Side-chain replacements in an antibody Fv against UPF0235 protein DRN74_01475

The target is UPF0235 protein DRN74_01475 from a Micrarchaeota archaeon: MIKEIREGCLLDVEIKPHSEAFSIEGLDPWQNRVKIRVKASPLKGKANRELLSNLKQIIGADVEIVKGEHSTKKTLLIRAKKGEIKKRLNL

The starting Fv, numbered sequentially along each chain, is: VH: EVQLVESGGGLVQPGGSLRLSCAASGFTLDEYLIHWVRQAPGKGLEWVASILPEYDIESYADSVKGRFTISADTSKNTAYLQMNSLRAEDTAVYYCARDNDGAEDFGVAILYWGQGTLVTVSS VL: DIQMTQSPSSLSASVGDRVTITCRASQSIRNYLAWYQQKPGKAPKLLIYSASNLQSGVPSRFSGSRSGTDFTLTISSLQPEDFATYYCQQDLLLRRTFGQGTKVEIK

Structure prediction before any mutation:
């Protein structure tokens, strides 16, 4: 779910687009992914931009999609320590 | 000591294919971000692709996406760059490279470089 | 992608001169910038990482600094072995980008 690497941390997420509000719903223990709702559609990268913008604001660190750019299942690289990510995302 | 040795360069016609190899020693390849960086004759450096084998993460420059594939065989401690649909503008010296061990602020930079292998795409 | 604009493209200098090379990022990259030196026929050599941290074994006459999206490599007193081409690189993203290079030539 969260793995520390030299560049920061990798976080596995699953995105639900077309939601009423942006929200971080917590860990899905079956998939070992953090479930995140976004308001935007997945078209033209809108959901991805909303995801990255909101996570940057919440965590206070840069975030990049490194796997699953066109998938609801994504891996994110976050330029922050594991403890800070857990704290900010209430995990 | 960390070493990276590229091989597989040569002359190839446009539309052709070539596979470059990067044999690593002095470290376990799958634990590090491994890069291919190229330099056309008389030109600057251009990042091409990267792989972090442990987490199955690959990234590509737009100029090569869909044509090049980076991979690793951890049992051989070797990374590869499969280059398909080659074009004249792919002519370059190709370097294999590895990041430093990192810092507290996650500051990484490419520290170890091979000597490069020349790929010439010409009719 | 993040564009790295490097200036000048080339410069001529004498041994002992103070040399500055600048690099501008098209967006904020914080301190995720590295400087490389490359001599003809050789692979690049890391000089500076994280904008201002000197790589081990690199002489102290090399230094790096940041002001916003502007980054500067300074050689305080140019030596004969410093005639080379210098590149900046952003490493905020895995999709790395290099500046176009600055050739430092003997005057």
């Amino acid at each position: 779910m969260i793995k520390e690497i030299r560049e920061g941390c990798l976080l596995d997420v699953e995105i639900k687009p077309h939601s009423e509000a942006f929200s971080i719903e917590g860990l899905d223990p079956w998939q070992n992914r953090v479930k995140i709702r976004v308001k935007a559609s997945p078209l033209k990268g809108k959901a991805n931009r909303e995801l990255l913008s909101n996570l940057k604001q919440i965590i206070g660190a840069d975030v990049e999609i490194v796997k699953g750019e066109h998938s609801t299942k994504k891996t994110l690289l976050i330029r922050a320590k594991k403890g800070e990510i857990k704290k900010r995302l209430n995990l | 000591e960390v070493q990276l040795v590229e091989s597989g360069g040569g002359l190839v016609q446009p539309g052709g294919s070539l596979r470059l190899s990067c044999a690593a020693s002095g470290f376990t390849l799958d634990e590090y971000l491994i890069h291919w960086v190229r330099q056309a004759p008389g030109k600057g450096l251009e990042w091409v692709a990267s792989i972090l084998p442990e987490y199955d993460i690959e990234s590509y420059a737009d100029s090569v996406k869909g044509r090049f594939t980076i991979s690793a065989d951890t049992s051989k401690n070797t990374a590869y760059l499969q280059m398909n649909s080659l074009r004249a503008e792919d002519t370059a010296v190709y370097y294999c490279a590895r990041d430093n061990d990192g810092a507290e602020d996650f500051g990484v930079a490419i520290l170890y470089w091979g000597q490069g292998t020349l790929v010439t795409v010409s009719s | 992608d993040i564009q790295m604009t490097q200036s000048p493209s080339s410069l001529s200098a004498s041994v002992g001169d103070r040399v500055t090379i600048t690099c501008r990022a098209s967006q904020s990259i914080r301190n995720y910038l590295a400087w490389y030196q490359q001599k003809p026929g050789k692979a690049p050599k890391l000089l500076i990482y994280s904008a201002s941290n000197l790589q081990s074994g690199v002489p102290s006459r090399f230094s790096g600094s940041r002001s916003g999206t502007d980054f500067t490599l300074t050689i305080s007193s140019l030596q004969p072995e410093d005639f080379a081409t210098y590149y900046c690189q952003q490493d905020l993203l895995l999709r790395r980008t290099f500046g176009q290079g600055t050739k430092v030539e003997i005057k």

Every structure and binding outcome here comes from computation, and none from measurement.

The first trial makes the heavy-chain replacement G107S in CDR-H3, where Gly107 has no lasting contact with the target. On this prediction, G107S would make binding stronger, and the variant becomes the incumbent, the design on which further replacements are made. Ser107 has no lasting contact either, and heavy-chain Leu52 loses its packing against target Ile5, so the contacts do not explain the gain. Serine may restrict a loop that glycine leaves flexible.

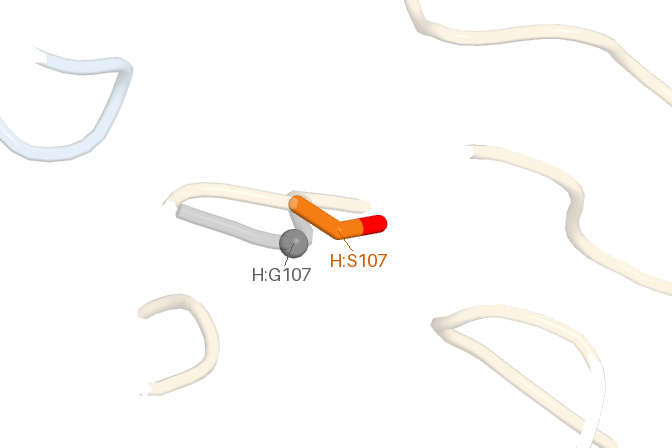
Heavy-chain G107S, with the old residue gray and the new one orange; target residues, blue in close-ups, are too distant to be drawn here. Dashes in these pictures mark polar contacts in a single prediction; the text follows the consensus of the predictions, so the two can differ.

Trial 2 is heavy-chain D56E in CDR-H2, where Asp56 only grazes target Lys67. D56E on the target is a probable wash, and the incumbent stays. The longer Glu56 forms a salt bridge with Lys67, and heavy-chain Leu52 returns to target Ile5. A bridge between flexible side chains may repay little more than the cost of ordering and desolvating them.

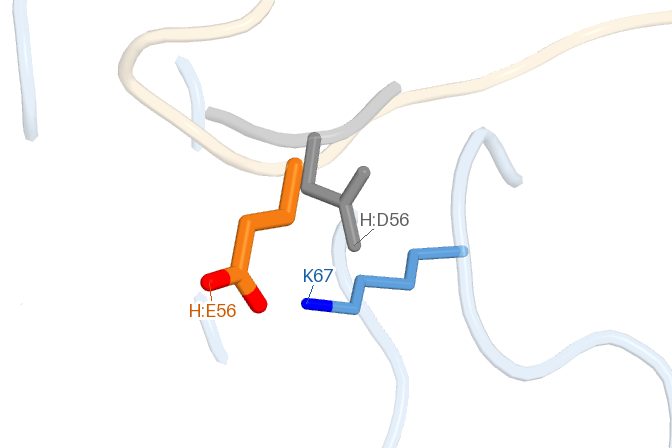
Heavy-chain D56E with target Lys67.

Trial 3 combines heavy-chain Y32Q/light-chain R30N. Heavy-chain Tyr32, in CDR-H1, lies against target Arg6 and hydrogen-bonds to it, while light-chain Arg30, in CDR-L1, forms a salt bridge with target Asp62. Predicted binding stays about level, and neither replacement is kept. Gln32 retains only the hydrogen bond, and Asn30 hardly reaches Asp62. Among other shifts, heavy-chain Glu31 loses its backbone hydrogen bond to target Arg6, while heavy-chain Leu52 regains target Ile5. The contacts do not show why the losses cost so little.

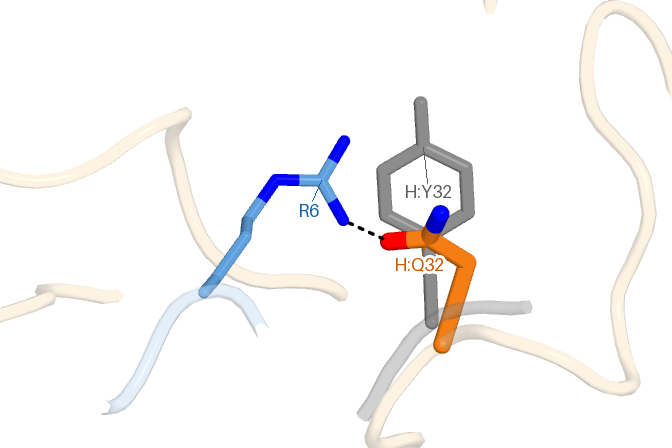
Heavy-chain Y32Q with target Arg6.

Trial 4 is heavy-chain F106L/light-chain Y32D. Phe106, in CDR-H3, rests against target Glu7, Gly8, Arg79, Ala80 and Lys81, and light-chain Tyr32, in CDR-L1, also leans on Arg79. On this prediction, the pair would make binding far weaker, and it is dropped. The complex has no reliable modelled arrangement from which to read new contacts. Removing both aromatic rings from around Arg79 is a plausible cause, though the effects cannot be separated.

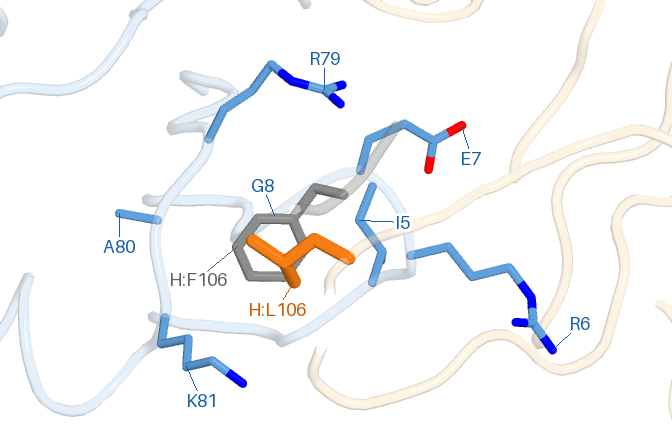
Heavy-chain F106L with target Ile5 through Gly8 and Arg79 through Lys81.

Trial 5 is heavy-chain N100W/light-chain L94Y. Asn100, in CDR-H3, brushes target Arg6. Leu94, in CDR-L3, packs against target Glu64, Val66 and Leu77 and makes a backbone hydrogen bond to Glu64. The pair is a probable impairment, and a large one, so the incumbent stands. Trp100 finds no stable partner, while Tyr94 keeps the backbone bond, still meets Val66 and Leu77, and reaches target Glu7. Either larger ring might strain the fit, but the contacts identify no clear cause.

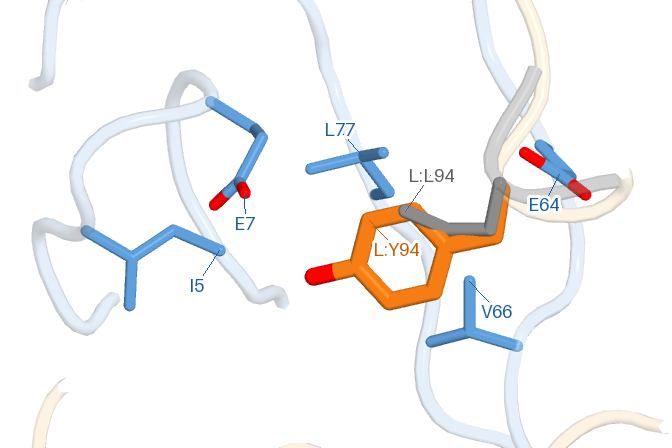
Light-chain L94Y with target Ile5, Glu7, Glu64, Val66 and Leu77.

Trial 6, heavy-chain N100Y/light-chain Y32E, changes the asparagine that skims target Arg6 and the tyrosine that lies on target Arg79. Computed binding goes down sharply, and the pair is discarded. The Fv cannot be placed on the target with confidence. This trial shares an acid at light-chain 32 with trial 4 and an aromatic at heavy-chain 100 with trial 5, so both features are suspect, although neither is tested alone.

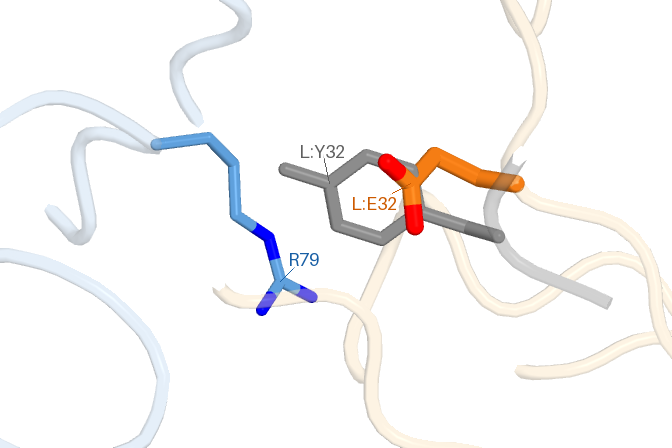
Light-chain Y32E with target Arg79.

Trial 7 is light-chain L93R in CDR-L3, where Leu93 sits against Glu64 on a target strand. On this prediction, L93R would make binding stronger, and it joins G107S in the incumbent. Arg93 packs against the same glutamate, with no salt bridge evident. Its long aliphatic stem probably preserves the contact that leucine makes, while its positive charge suits the acidic neighbourhood of target Glu64 and Asp62.

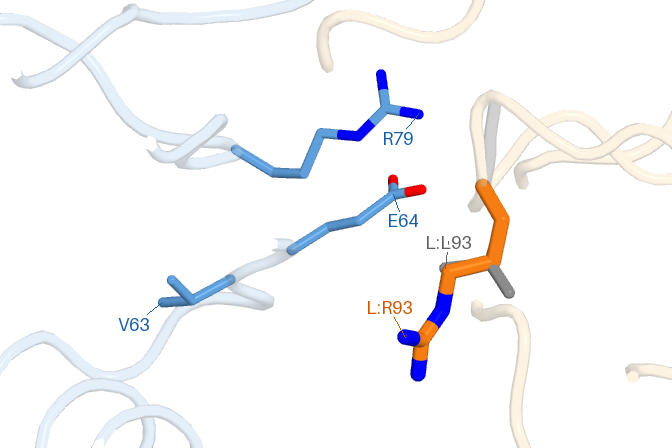
Light-chain L93R with target Val63, Glu64 and Arg79.

Trial 8 is heavy-chain E31S/L33E in CDR-H1. Glu31 makes a backbone hydrogen bond to target Arg6, and Leu33 touches target Glu7. The prediction for E31S/L33E is a wash, and the incumbent is unchanged. Ser31 keeps the backbone bond, which evidently does not need glutamate. Glu33 puts a negative charge beside Glu7, and Arg6 loses its hydrogen bond with heavy-chain Tyr32 and its salt bridge with heavy-chain Asp101. These changes look unfavorable and leave the level result unexplained.

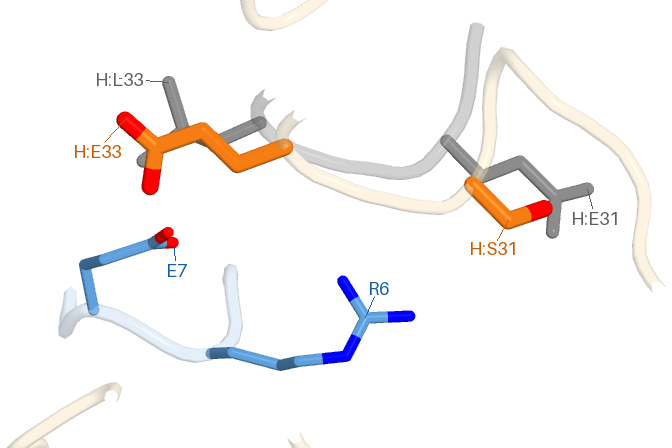
Heavy-chain E31S/L33E with target Arg6 and Glu7.

Trial 9 is heavy-chain E58I/D99A. Glu58, in CDR-H2, has no persistent target contact, and Asp99, in CDR-H3, lies near the likewise negative target Glu7. Predicted binding goes up, and both replacements enter the incumbent. Neither new side chain holds a contact with the target. Heavy-chain Leu52 regains target Ile5, heavy-chain Leu33 leaves Glu7, and light-chain Arg96 comes near target Arg79. Relief of repulsion at Glu7 is a reasonable explanation, but Ile58 may also contribute.

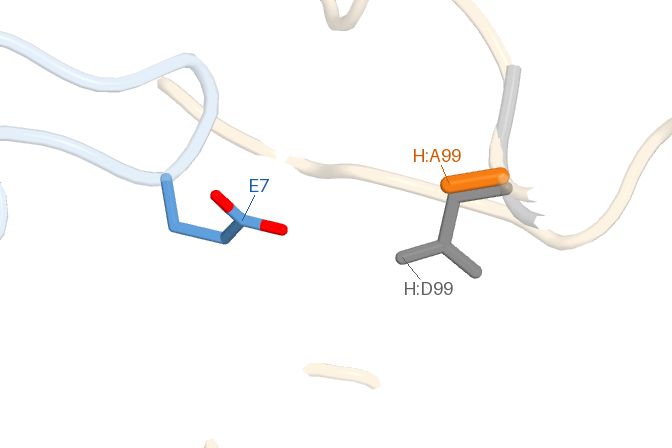
Heavy-chain D99A with target Glu7.

Trial 10 is light-chain L92P in CDR-L3. Leu92 lies against target Asp62 and makes a backbone hydrogen bond to target Arg79. On this prediction, L92P would make binding much weaker, and it is not kept. Pro92 retains the hydrogen bond but loses the packing. New contacts elsewhere, including a salt bridge from heavy-chain Glu104 to target Lys81, do not compensate. Besides covering less surface, proline may constrain the backbone of a loop that carries much of the interface.

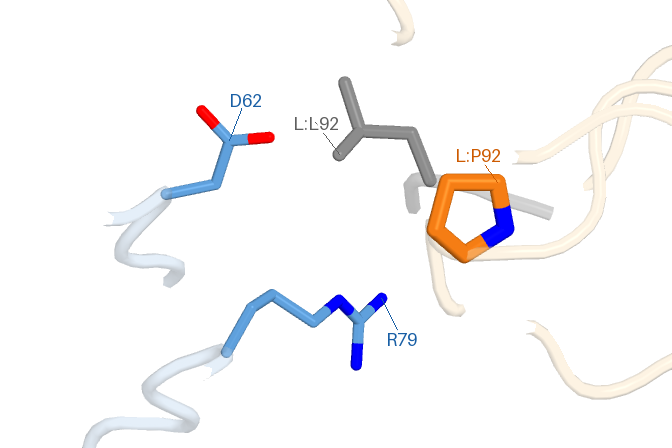
Light-chain L92P with target Asp62 and Arg79.

Trial 11 makes heavy-chain D56E on the present incumbent, where Asp56 again just reaches target Lys67. D56E on the target is a probable wash, so aspartate stays. This time Glu56 also only grazes the lysine, while light-chain Leu94 gains packing against target Glu64. With or without a salt bridge, the length of this acid seems to matter little.

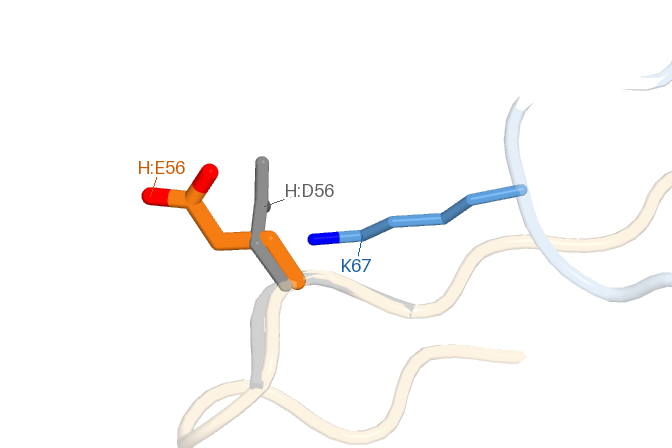
Heavy-chain D56E beside target Lys67.

Trial 12 is the light-chain reversion R93L, at the arginine resting on target Glu64. Modelled binding goes down, and the incumbent keeps Arg93. Leu93 still touches Glu64, while heavy-chain Leu52 slips off target Ile5. The result agrees with trial 7 in a different background and supports the inference that positive charge adds something here beyond packing.

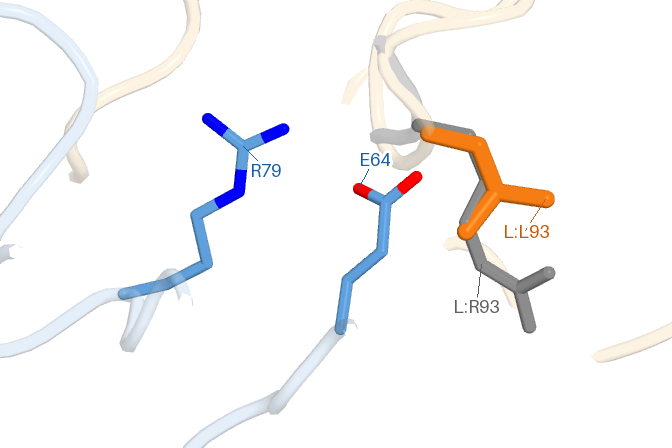
Light-chain R93L with target Glu64 and Arg79.

Trial 13 is heavy-chain I57Y in CDR-H2, where Ile57 covers the hydrophobic target strand residues Leu10 and Val66. On this prediction, I57Y would make binding far weaker, and isoleucine is retained. Tyr57 touches the same residues and adds target Thr75, so lost contacts are not the explanation. The patch may fit a compact aliphatic group better than a long, flat ring with a polar tip.

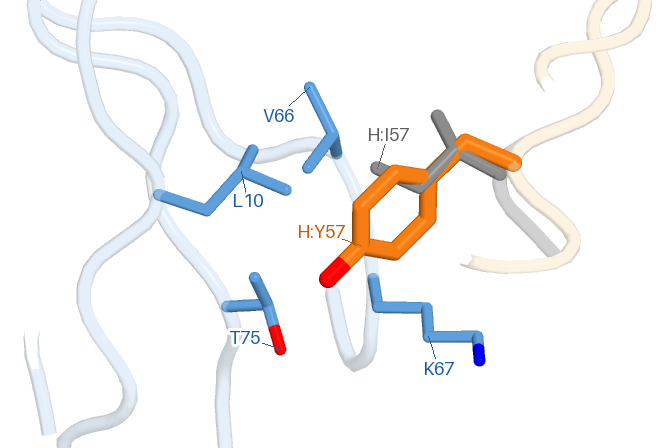
Heavy-chain I57Y with target Leu10, Val66, Lys67 and Thr75.

Trial 14 is heavy-chain L52M in CDR-H2, where Leu52 meets target Ile5. L52M is a probable wash and is not carried forward. Met52 meets Ile5 as well, so one hydrophobic side chain of similar size appears to serve as well as the other. The way this contact comes and goes between trials suggests that it is loose.

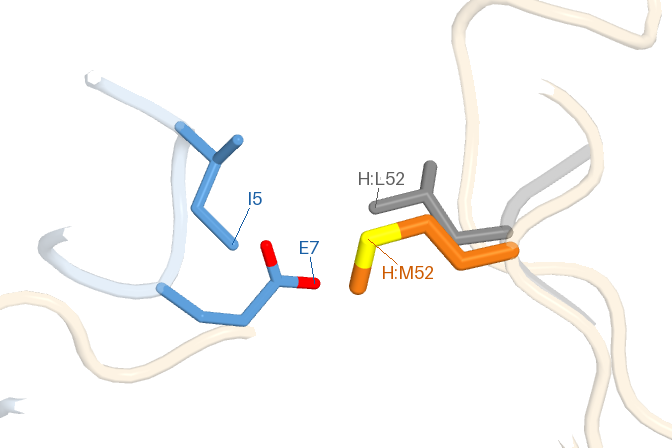
Heavy-chain L52M with target Ile5 and Glu7.

Trial 15 is light-chain Y32F, at the tyrosine lying against target Arg79. Predicted binding stays put, as does the incumbent. Phe32 keeps the contact with Arg79, although heavy-chain Leu52 parts from target Ile5. The hydroxyl appears dispensable. That the ring does the work would also fit the poor predictions for the pairs that put an acid here.

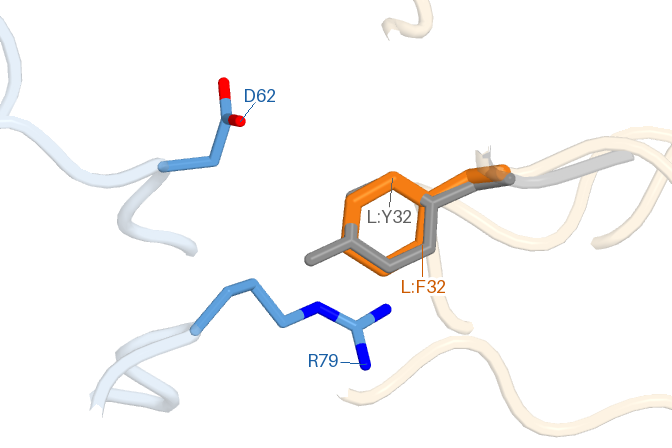
Light-chain Y32F with target Asp62 and Arg79.

Trial 16 is heavy-chain T28P/F106G. Thr28, in CDR-H1, makes no regular target contact. Phe106 spans the target loops at Glu7 to Gly8 and Arg79 to Lys81, with a backbone hydrogen bond to Arg79. On this prediction, the pair would make binding weaker, and it is set aside. Pro28 stays out of contact, and Gly106 only skims target Arg6, Glu7 and Arg79. The missing ring is the likelier cause, though an effect of the proline cannot be excluded.

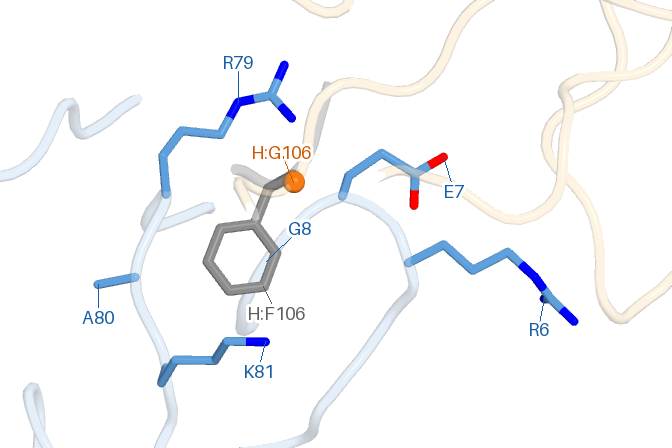
Heavy-chain F106G with target Arg6 through Gly8 and Arg79 through Lys81.

Trial 17 is heavy-chain Y32Q alone, at the tyrosine that both packs against and hydrogen-bonds to target Arg6. Y32Q on the target is a probable impairment, and Tyr32 stays. Gln32 keeps the hydrogen bond without the packing. Heavy-chain Glu31 loses its backbone bond to Arg6, and heavy-chain Arg98 brings a like charge close to it. These changes could account for the drop, but they also occur in the level trial 3, so their cost seems to depend on the rest of the design.

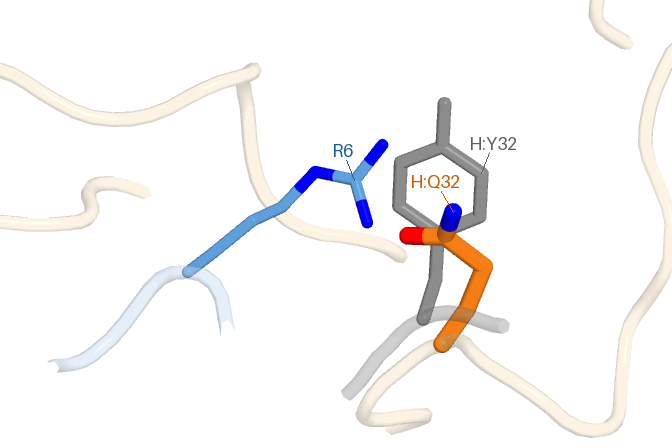
Heavy-chain Y32Q beside target Arg6.

The best design is the incumbent from trial 9, carrying heavy-chain E58I/D99A/G107S and light-chain L93R. It is predicted to bind far better than the start, with a confidently modelled interface. Its sequence is: VH: EVQLVESGGGLVQPGGSLRLSCAASGFTLDEYLIHWVRQAPGKGLEWVASILPEYDIISYADSVKGRFTISADTSKNTAYLQMNSLRAEDTAVYYCARANDGAEDFSVAILYWGQGTLVTVSS VL: DIQMTQSPSSLSASVGDRVTITCRASQSIRNYLAWYQQKPGKAPKLLIYSASNLQSGVPSRFSGSRSGTDFTLTISSLQPEDFATYYCQQDLRLRRTFGQGTKVEIK

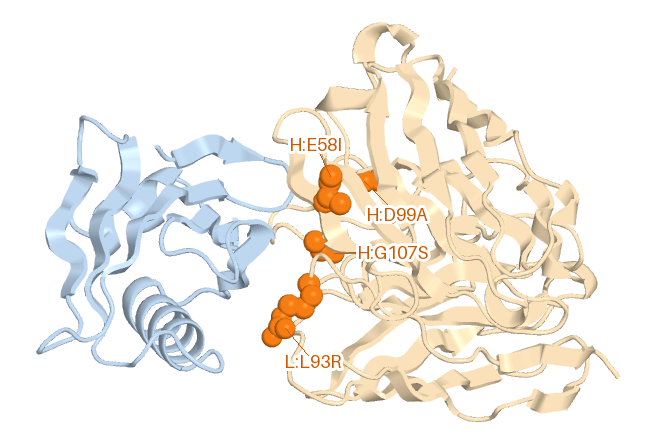
The whole final complex, with the target pale blue, the Fv pale orange and the side chains that differ from the start as orange spheres.

The predictions favor aromatic rings against the target's loop arginines. Heavy-chain Phe106 bridges the Glu7 and Arg79 loops, and either tyrosine or phenylalanine serves at light-chain 32 beside target Arg79. Heavy-chain Tyr32 is the safer choice at target Arg6, which also meets heavy-chain Asp101 and Val108. On the target strands, the favored residues are aliphatic: heavy-chain Ile57 over Leu10 and Val66, leucine or methionine at heavy-chain 52 over Ile5 and, less certainly, light-chain Leu94 over Val66 and Leu77. Heavy-chain Tyr55 also covers this surface but is never varied. Light-chain Asp91, Leu92 and Leu94 supply backbone hydrogen bonds to target Arg79 or Glu64.

Near the target's acids, the predictions favor arginine at light-chain 93 beside Glu64, and neutral heavy-chain Ala99 in place of the aspartate near Glu7, tested only together with heavy-chain Ile58. They also prefer serine to glycine at heavy-chain 107. They argue directly against proline at light-chain 92 and tyrosine at heavy-chain 57. On paired replacements only, they argue against shrinking heavy-chain 106, placing an acid at light-chain 32, or adding large rings at heavy-chain 100 or light-chain 94. An added salt bridge or extra contact is not by itself a sign of stronger predicted binding.